# Tracing substitutions in a minibinder against a Nocardioides peptidase C39 protein

The target was a peptidase C39 domain-containing protein from Nocardioides, possibly just one domain of it: MPERPWLGWPHRQPDQRSCGAACLVLATMRTDPSYDARLRGDPGLWPAEVQRTHREVTRLRDAGRFALPWPRLLGTPPWAVARRLGHRPGGRWRTRPLRVGRRPFAFDALLVLARHDVPLPVYVGSVLLPRHVVLVVGITGASEDELLVWDPARGGTLTVTRAAFDAGRLPFGRWRTPWFVVLPAGLAG

The starting binder was a 63-residue miniprotein: MSEEEEFEKFYKEFRKAFKEKNPDADDEEVDEAVENTAEILFRMSKVLGDLEKALKLFKSLFN

The two are predicted to dock like this:
């Protein structure tokens, strides 16, 4: 079985609003070998790097008459995470909503991408609001019904089943409802 | 009407209203932000049973 050391990444988000940034840093470690080596070589850099990333992705792009609408309570905007990942090898990234009718299709897409070691941020929350971000980091062996998902709130990885995803019964505490996924735009085909 | 069709109808109206108030907002990132915000309002309004309540709650998150 191939070694996948970042799947068990033990470091937690440094504060309540940085879950999206933590997922983004870990996703970047997966896709950028020199970035990965730097953080693995000095894990003490992790908290500051997450906080720096959080500041960068929450900065308003336009300062003029127009502001992008995302409340601070909801953490990192999904489109900002997609933009940041799109500045990496692998092309353009986008956000996709995870409404009930789209959940089976979305889970299939997550499986395909995770099988190819593509890290995928997923927004979860209550039925009312997205409140947390987690990262799909792999699959469980040959299963077509399970994802490995890293949770920055605990600094650890959980299994998410198709049944749980389809039902909106995710295992992230009170954050059981899928909201958005961030994935490569070139998924078509 | 499917949920996806309901969303598309809601989003079309929401985007139109947004563009009327922000005629210079034609950036792809802005369009995605508007769509993500529309998604939250759409799902919030279905839970609350009332779009006005959803708008009030959403606006309160910026305070």

Below, residues numbered up to 63 are the binder's, and higher numbers are the target's. The site combined hydrophobic loops (Phe66 to Pro71, Val127 and Leu128), helical Trp79, and strand residues including Thr95, Trp179 and Phe180, amid several arginines. Binder helix 2 made most of the contacts, flanked by helices 1 and 3.

All structures and binding effects were predicted from modelled interfaces, not measured.

## Glu3→Tyr + Asp24→Asn + Arg43→Lys

Glu3 in helix 1 touched target Arg99, while loop residue Asp24 had no regular partner. Arg43 in helix 2 lay against Trp179, near the like-charged Arg103, and hydrogen-bonded to Pro178's backbone.

The candidate ranked below the start. Tyr3 kept Arg99 and Asn24 grazed Arg65, but Lys43 held only Trp179, suggesting that lysine filled arginine's place incompletely.

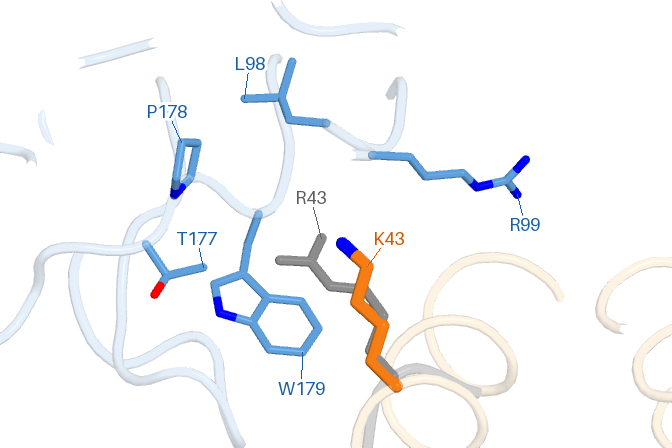
Arg43→Lys near target Pro178 and Trp179, with the old side chain gray, the new orange and target residues blue. Here and below, any dashes link polar atoms that lie close in one sampled model; a bond that most other predictions lack is treated as absent in the text.

## Glu32→Gln + Glu39→Ile + Leu61→Asp

In helix 2, Glu32 touched Trp79 and Arg94 and hydrogen-bonded to Thr95, while Glu39 formed a salt bridge with Arg99. Leu61 in helix 3 contacted Pro71 and Leu129.

The modelled interface deteriorated sharply. Gln32 lost Trp79, Ile39 could not pair with a charge, and Asp61 lost Leu129. A carboxylate on that nonpolar patch was plausibly costly.

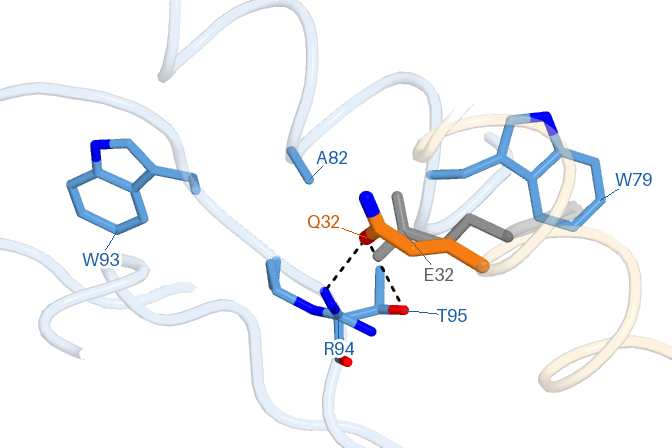
Glu32→Gln beside target Trp79, Arg94 and Thr95.

## Glu29→Gly + Phe42→Glu

Both sat in helix 2, where Glu29 touched Trp79 and paired with Arg83, and Phe42 rested against Arg99.

The calculation strongly disfavored this pair. Neither replacement held a contact, and the binder shifted, perhaps because it had lost supports at both ends of the helix.

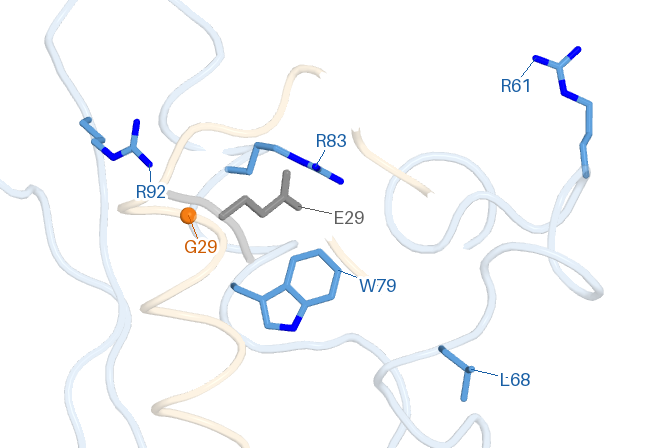
Glu29→Gly near target Trp79 and Arg83.

## Thr37→Met + Arg43→Leu + Met44→Tyr

Along helix 2, Thr37 had no consistent partner, Arg43 met Pro178 and Trp179, and Met44 lay against Leu128 and Leu129.

By the model, this candidate was far less likely to bind. It could not be placed reliably, so no contacts explained the result.

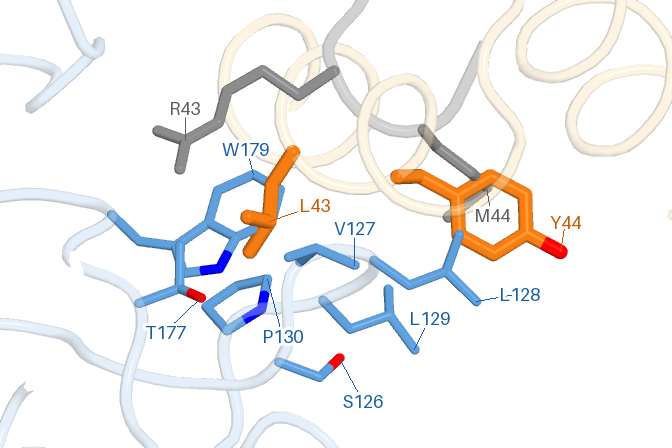
Arg43→Leu + Met44→Tyr overlaid on the starting pose, near target Leu128, Leu129 and Trp179.

## Glu28→Gln + Leu48→Arg

At opposite ends of helix 2, Glu28 paired with Arg92 and Leu48 touched Leu128.

The result ranked lower. Gln28 only brushed Arg92, Arg48 still met Leu128, and Glu32 lost its Thr95 hydrogen bonds. Removing an acid and adding a base probably suited this arginine-rich site poorly.

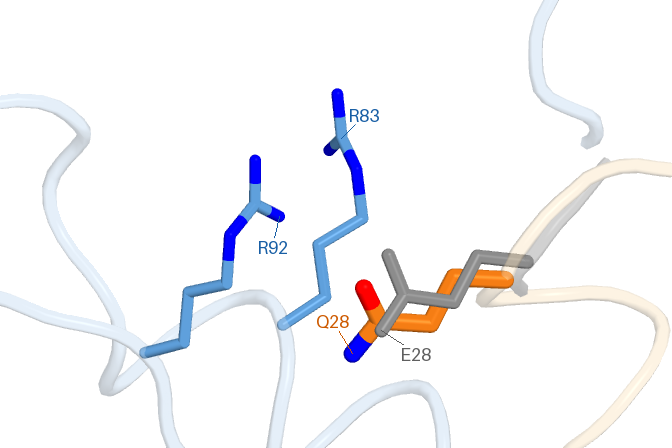
Glu28→Gln near target Arg83 and Arg92.

## Glu39→Met + Phe62→Tyr

Glu39 touched Pro97 and Phe180 alongside its Arg99 salt bridge. Phe62 in helix 3 covered Pro69, Trp70 and Pro71.

This combination was heavily disfavored. Met39 kept the packing without the charge, and Tyr62 added a hydrogen bond to Pro69's backbone. Glu32 lost Trp79 and its Thr95 backbone bond, hinting at a disturbed fit.

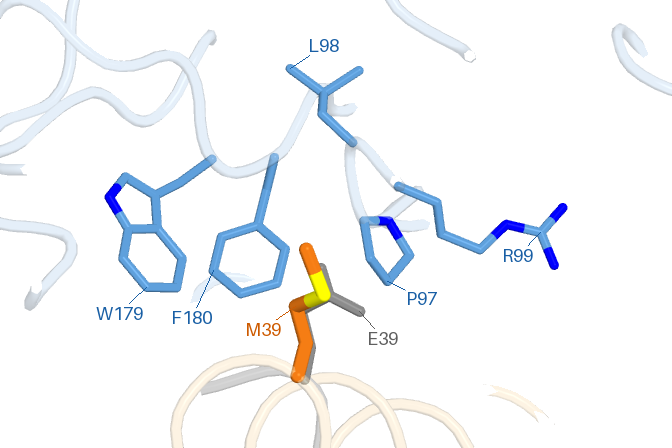
Glu39→Met among target Pro97, Arg99 and Phe180.

## Val30→Ser + Thr37→Ile + Phe62→Leu

Val30 in helix 2 touched Phe66, Thr37 lacked a partner, and Phe62 covered Pro69 to Pro71.

The modelled interface improved, and this became the running best. Ser30 barely reached Leu68, Ile37 gained Leu68 and Trp79, and Leu62 kept the same neighbors. New hydrophobic packing at 37 may have outweighed the loss of Glu28's salt bridge, though no substitution was tested alone.

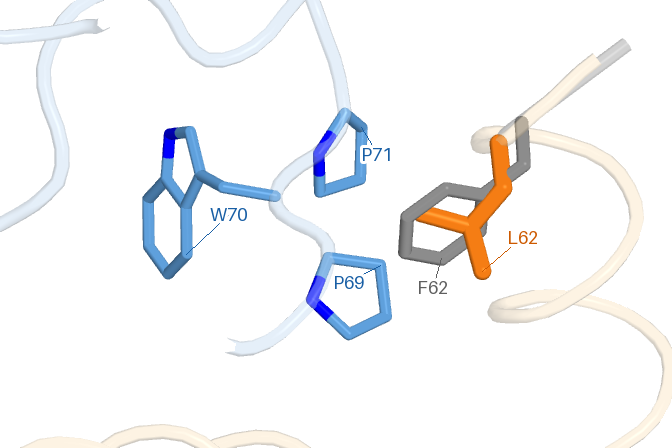
Phe62→Leu against target Pro69, Trp70 and Pro71.

## Arg43→Gln + Leu61→Pro

Arg43 now touched Arg99 as well as Trp179 and Pro178. Leu61 contacted Pro71 and Leu129.

The candidate fell far below the running best. Gln43 retained only Trp179, and Pro61 merely grazed Leu73. Proline cannot donate a backbone hydrogen bond and may have distorted helix 3.

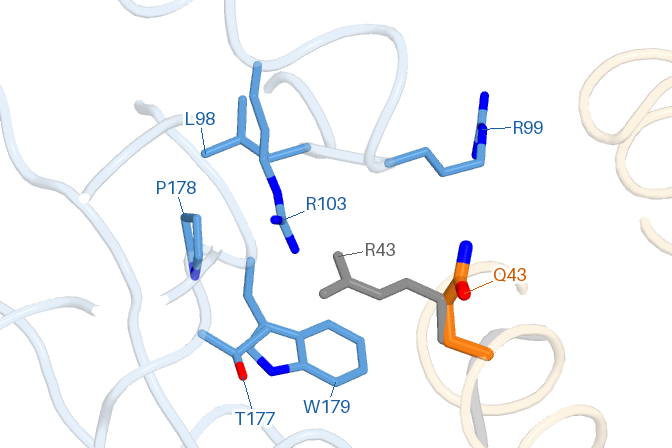
Arg43→Gln near target Arg99, Pro178 and Trp179.

## Glu29→Met + Arg43→Ile

Glu29 made a backbone hydrogen bond with Arg83, and Arg43 spanned Arg99, Pro178 and Trp179.

Predicted binding became much less likely. Met29 lay against Trp79 and Arg83, but Ile43 kept only Trp179, and binder Val47 lost Val127. A short, branched side chain may have lacked the reach needed at 43.

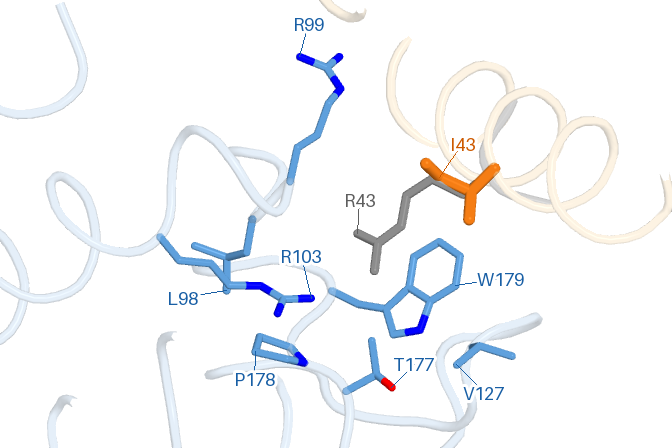
Arg43→Ile near target Arg99, Val127 and Trp179.

## Ala33→Gly + Phe58→Tyr

Ala33 in helix 2 contacted Leu68 and Trp79. Phe58 in helix 3 rested on Pro71.

The calculation favored this pair, which was carried forward as the running best. Gly33 only skimmed its neighbors, Tyr58 kept Pro71 and hydrogen-bonded to Pro69's backbone, and Glu28 regained Arg92. The added hydroxyl, a closer helix fit, or both could have helped.

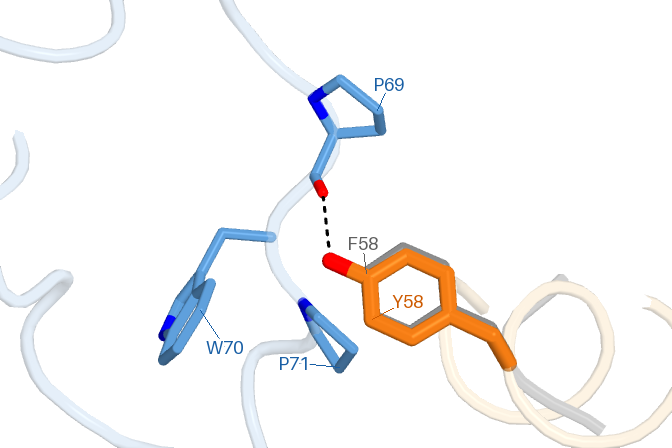
Phe58→Tyr beside target Pro69 and Pro71.

## Glu4→Asp + Val34→Ile + Glu39→Phe

Glu4 in helix 1 paired with Arg99 and Arg102. In helix 2, Val34 grazed Leu68 and Glu39 paired with Arg99.

The ranking was essentially unchanged, so the running best stayed. Asp4 touched Arg99 without a salt bridge, and Ile34 still grazed Leu68. Phe39 spread across Pro97 to Arg99, Trp179 and Phe180, while binder Glu8 picked up Arg99. These gains may have offset the lost charge pairs.

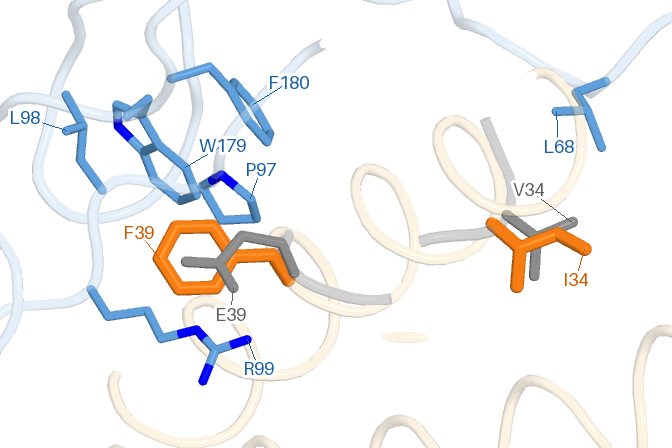
Glu39→Phe + Val34→Ile with target Leu68, Arg99, Trp179 and Phe180.

## Glu4→Ile + Glu35→Asp + Leu62→Phe

Glu4 engaged Arg99 and Arg102, Glu35 in helix 2 had no regular partner, and Leu62 covered Pro69 to Pro71.

A large deterioration followed in the model. Ile4 and Asp35 held no contacts, Phe62 met the same loop, and Glu32 lost Trp79. Losing the acid at 4 possibly loosened helix 1 from the arginines.

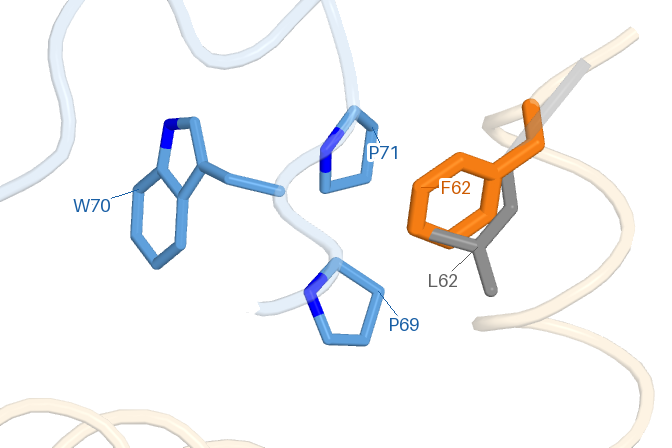
Leu62→Phe against target Pro69, Trp70 and Pro71.

## Phe18→Met + Gly33→Phe + Leu48→Met

Phe18 in helix 1 touched Phe66 and Leu68, Gly33 skimmed Leu68 and Trp79, and Leu48 met Leu128.

This candidate was less likely to bind, by the model. Met18 lost Leu68, Met48 kept Leu128, and Phe33 reached Phe66, Pro69 and Trp79. The ring may have displaced helix 2, since Glu32 and Asn36 both lost contacts with Thr95.

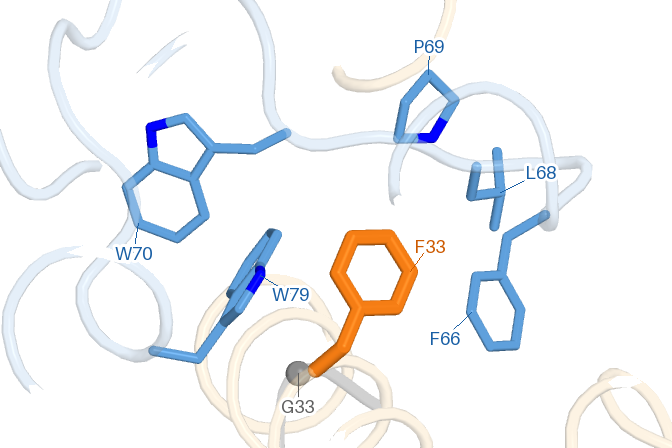
Gly33→Phe among target Phe66, Pro69 and Trp79.

## Gly33→Val + Phe42→Trp

Gly33 sat close to Leu68 and Trp79, and Phe42 leaned on Arg99.

The pair ranked much lower. Val33 touched Phe66 and Trp79, but Trp42 found no lasting partner, and helix 1 lost several contacts. Extra bulk at either position could have upset the fit.

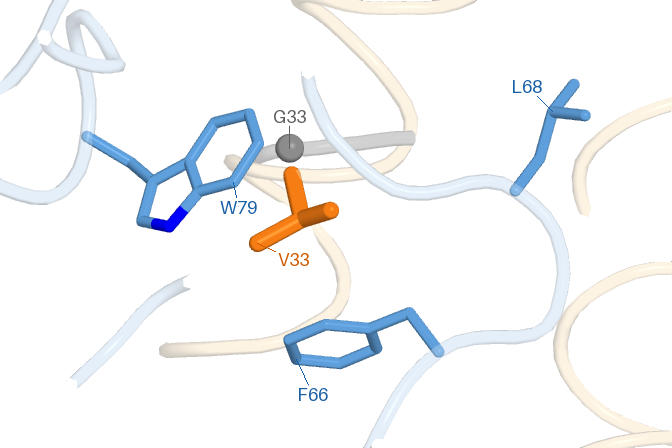
Gly33→Val near target Phe66, Leu68 and Trp79.

## Glu29→Trp + Glu35→Tyr + Ile40→Leu

Glu29 barely reached Arg83, and Glu35 was unpartnered. Ile40, midway along helix 2, nestled among Trp70, Pro130, Trp179 and Phe180.

The calculation disfavored the trio. Trp29 gained Ala82 and Arg83, and Tyr35 gained Pro97, but Leu40 lost Phe180 and Ile37 lost Pro69. Peripheral gains apparently did not compensate for a poorer central fit.

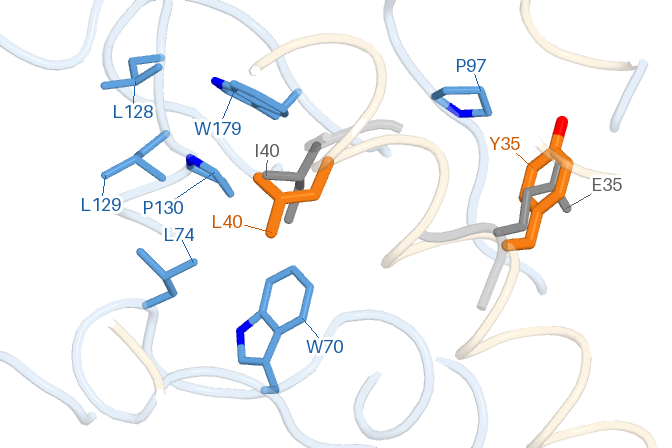
Ile40→Leu + Glu35→Tyr with target Trp70, Pro97, Pro130 and Trp179.

## Ile40→Val + Arg43→Met

Ile40 occupied that aromatic pocket, and Arg43 met Arg99, Pro178 and Trp179.

The modelled interface held level, leaving the running best in place. Val40 kept all of isoleucine's partners, and Met43 retained Arg99 and Trp179. The Pro178 hydrogen bond thus seemed dispensable here, perhaps offset by relief of repulsion from Arg103.

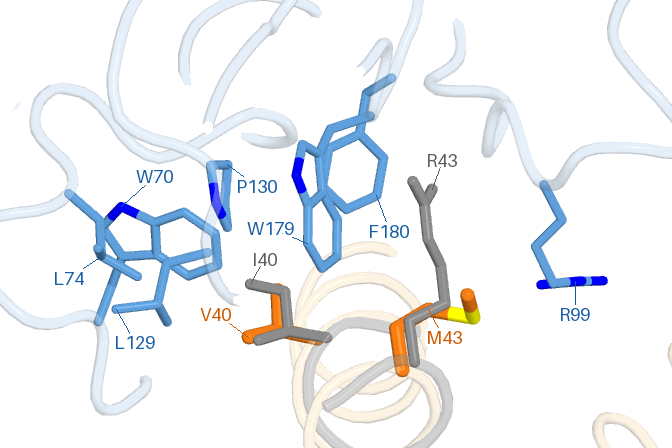
Ile40→Val + Arg43→Met with target Trp70, Arg99, Trp179 and Phe180.

## Glu3→Lys + Gly33→Asp + Asn36→Ser

Glu3 touched Arg99, and Gly33 skimmed Leu68 and Trp79. Asn36 in helix 2 contacted Pro78 and Phe180 and hydrogen-bonded to Thr95 and Trp79's backbone.

The candidate ranked far lower. Lys3 left Arg99, and Ser36 lost the hydrogen bonds, probably being too short. Asp33 paired with Arg83 but brought a charge against hydrophobic Leu68 and Trp79.

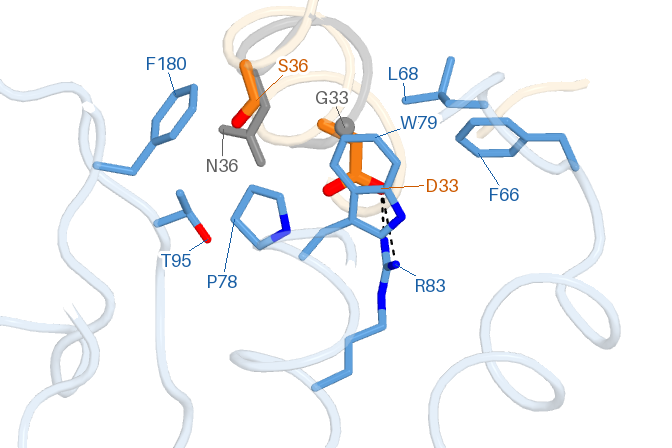
Asn36→Ser + Gly33→Asp among target Leu68, Trp79, Arg83 and Thr95.

## The overall best design

The best design carried Val30→Ser + Ala33→Gly + Thr37→Ile + Phe58→Tyr + Phe62→Leu, and it ranked above the start with a confidently predicted interface: MSEEEEFEKFYKEFRKAFKEKNPDADDEESDEGVENIAEILFRMSKVLGDLEKALKLYKSLLN

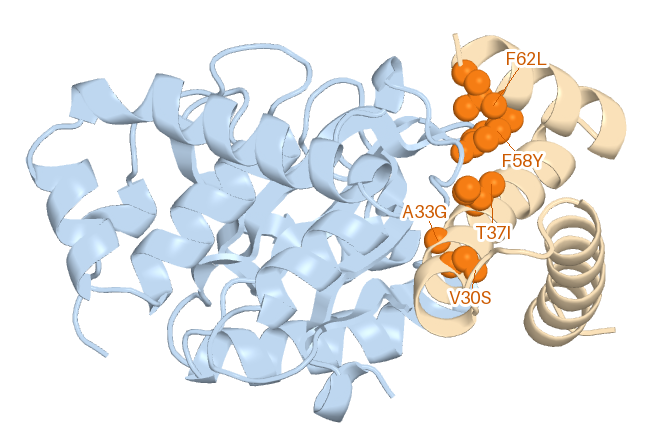
The final complex, with the target pale blue, the binder pale orange and substituted side chains as orange spheres.

## What the predictions favored

Because substitutions came in groups, these preferences were inferences. Helix 2 carried the interface, with Glu32 and Asn36 hydrogen-bonding to target Thr95, a tiny residue at 33, isoleucine at 37 against Trp79, and isoleucine or valine in the aromatic pocket at 40. Position 43 suited a long side chain, arginine or methionine, reaching Arg99 and Trp179.

Around this core, the predictions favored acids at 4 and 28 facing target arginines, glutamate or phenylalanine at 39, and phenylalanine at 42. Nonpolar residues at 44, 47 and 48 covered Val127 to Leu129, while Tyr58, Leu61 and Leu62 suited the loop around Pro71.

The predictions argued against bulk or charge at 33, serine at 36, shorter side chains or lysine at 43, aspartate or proline at 61, and added positive charge facing this already basic site.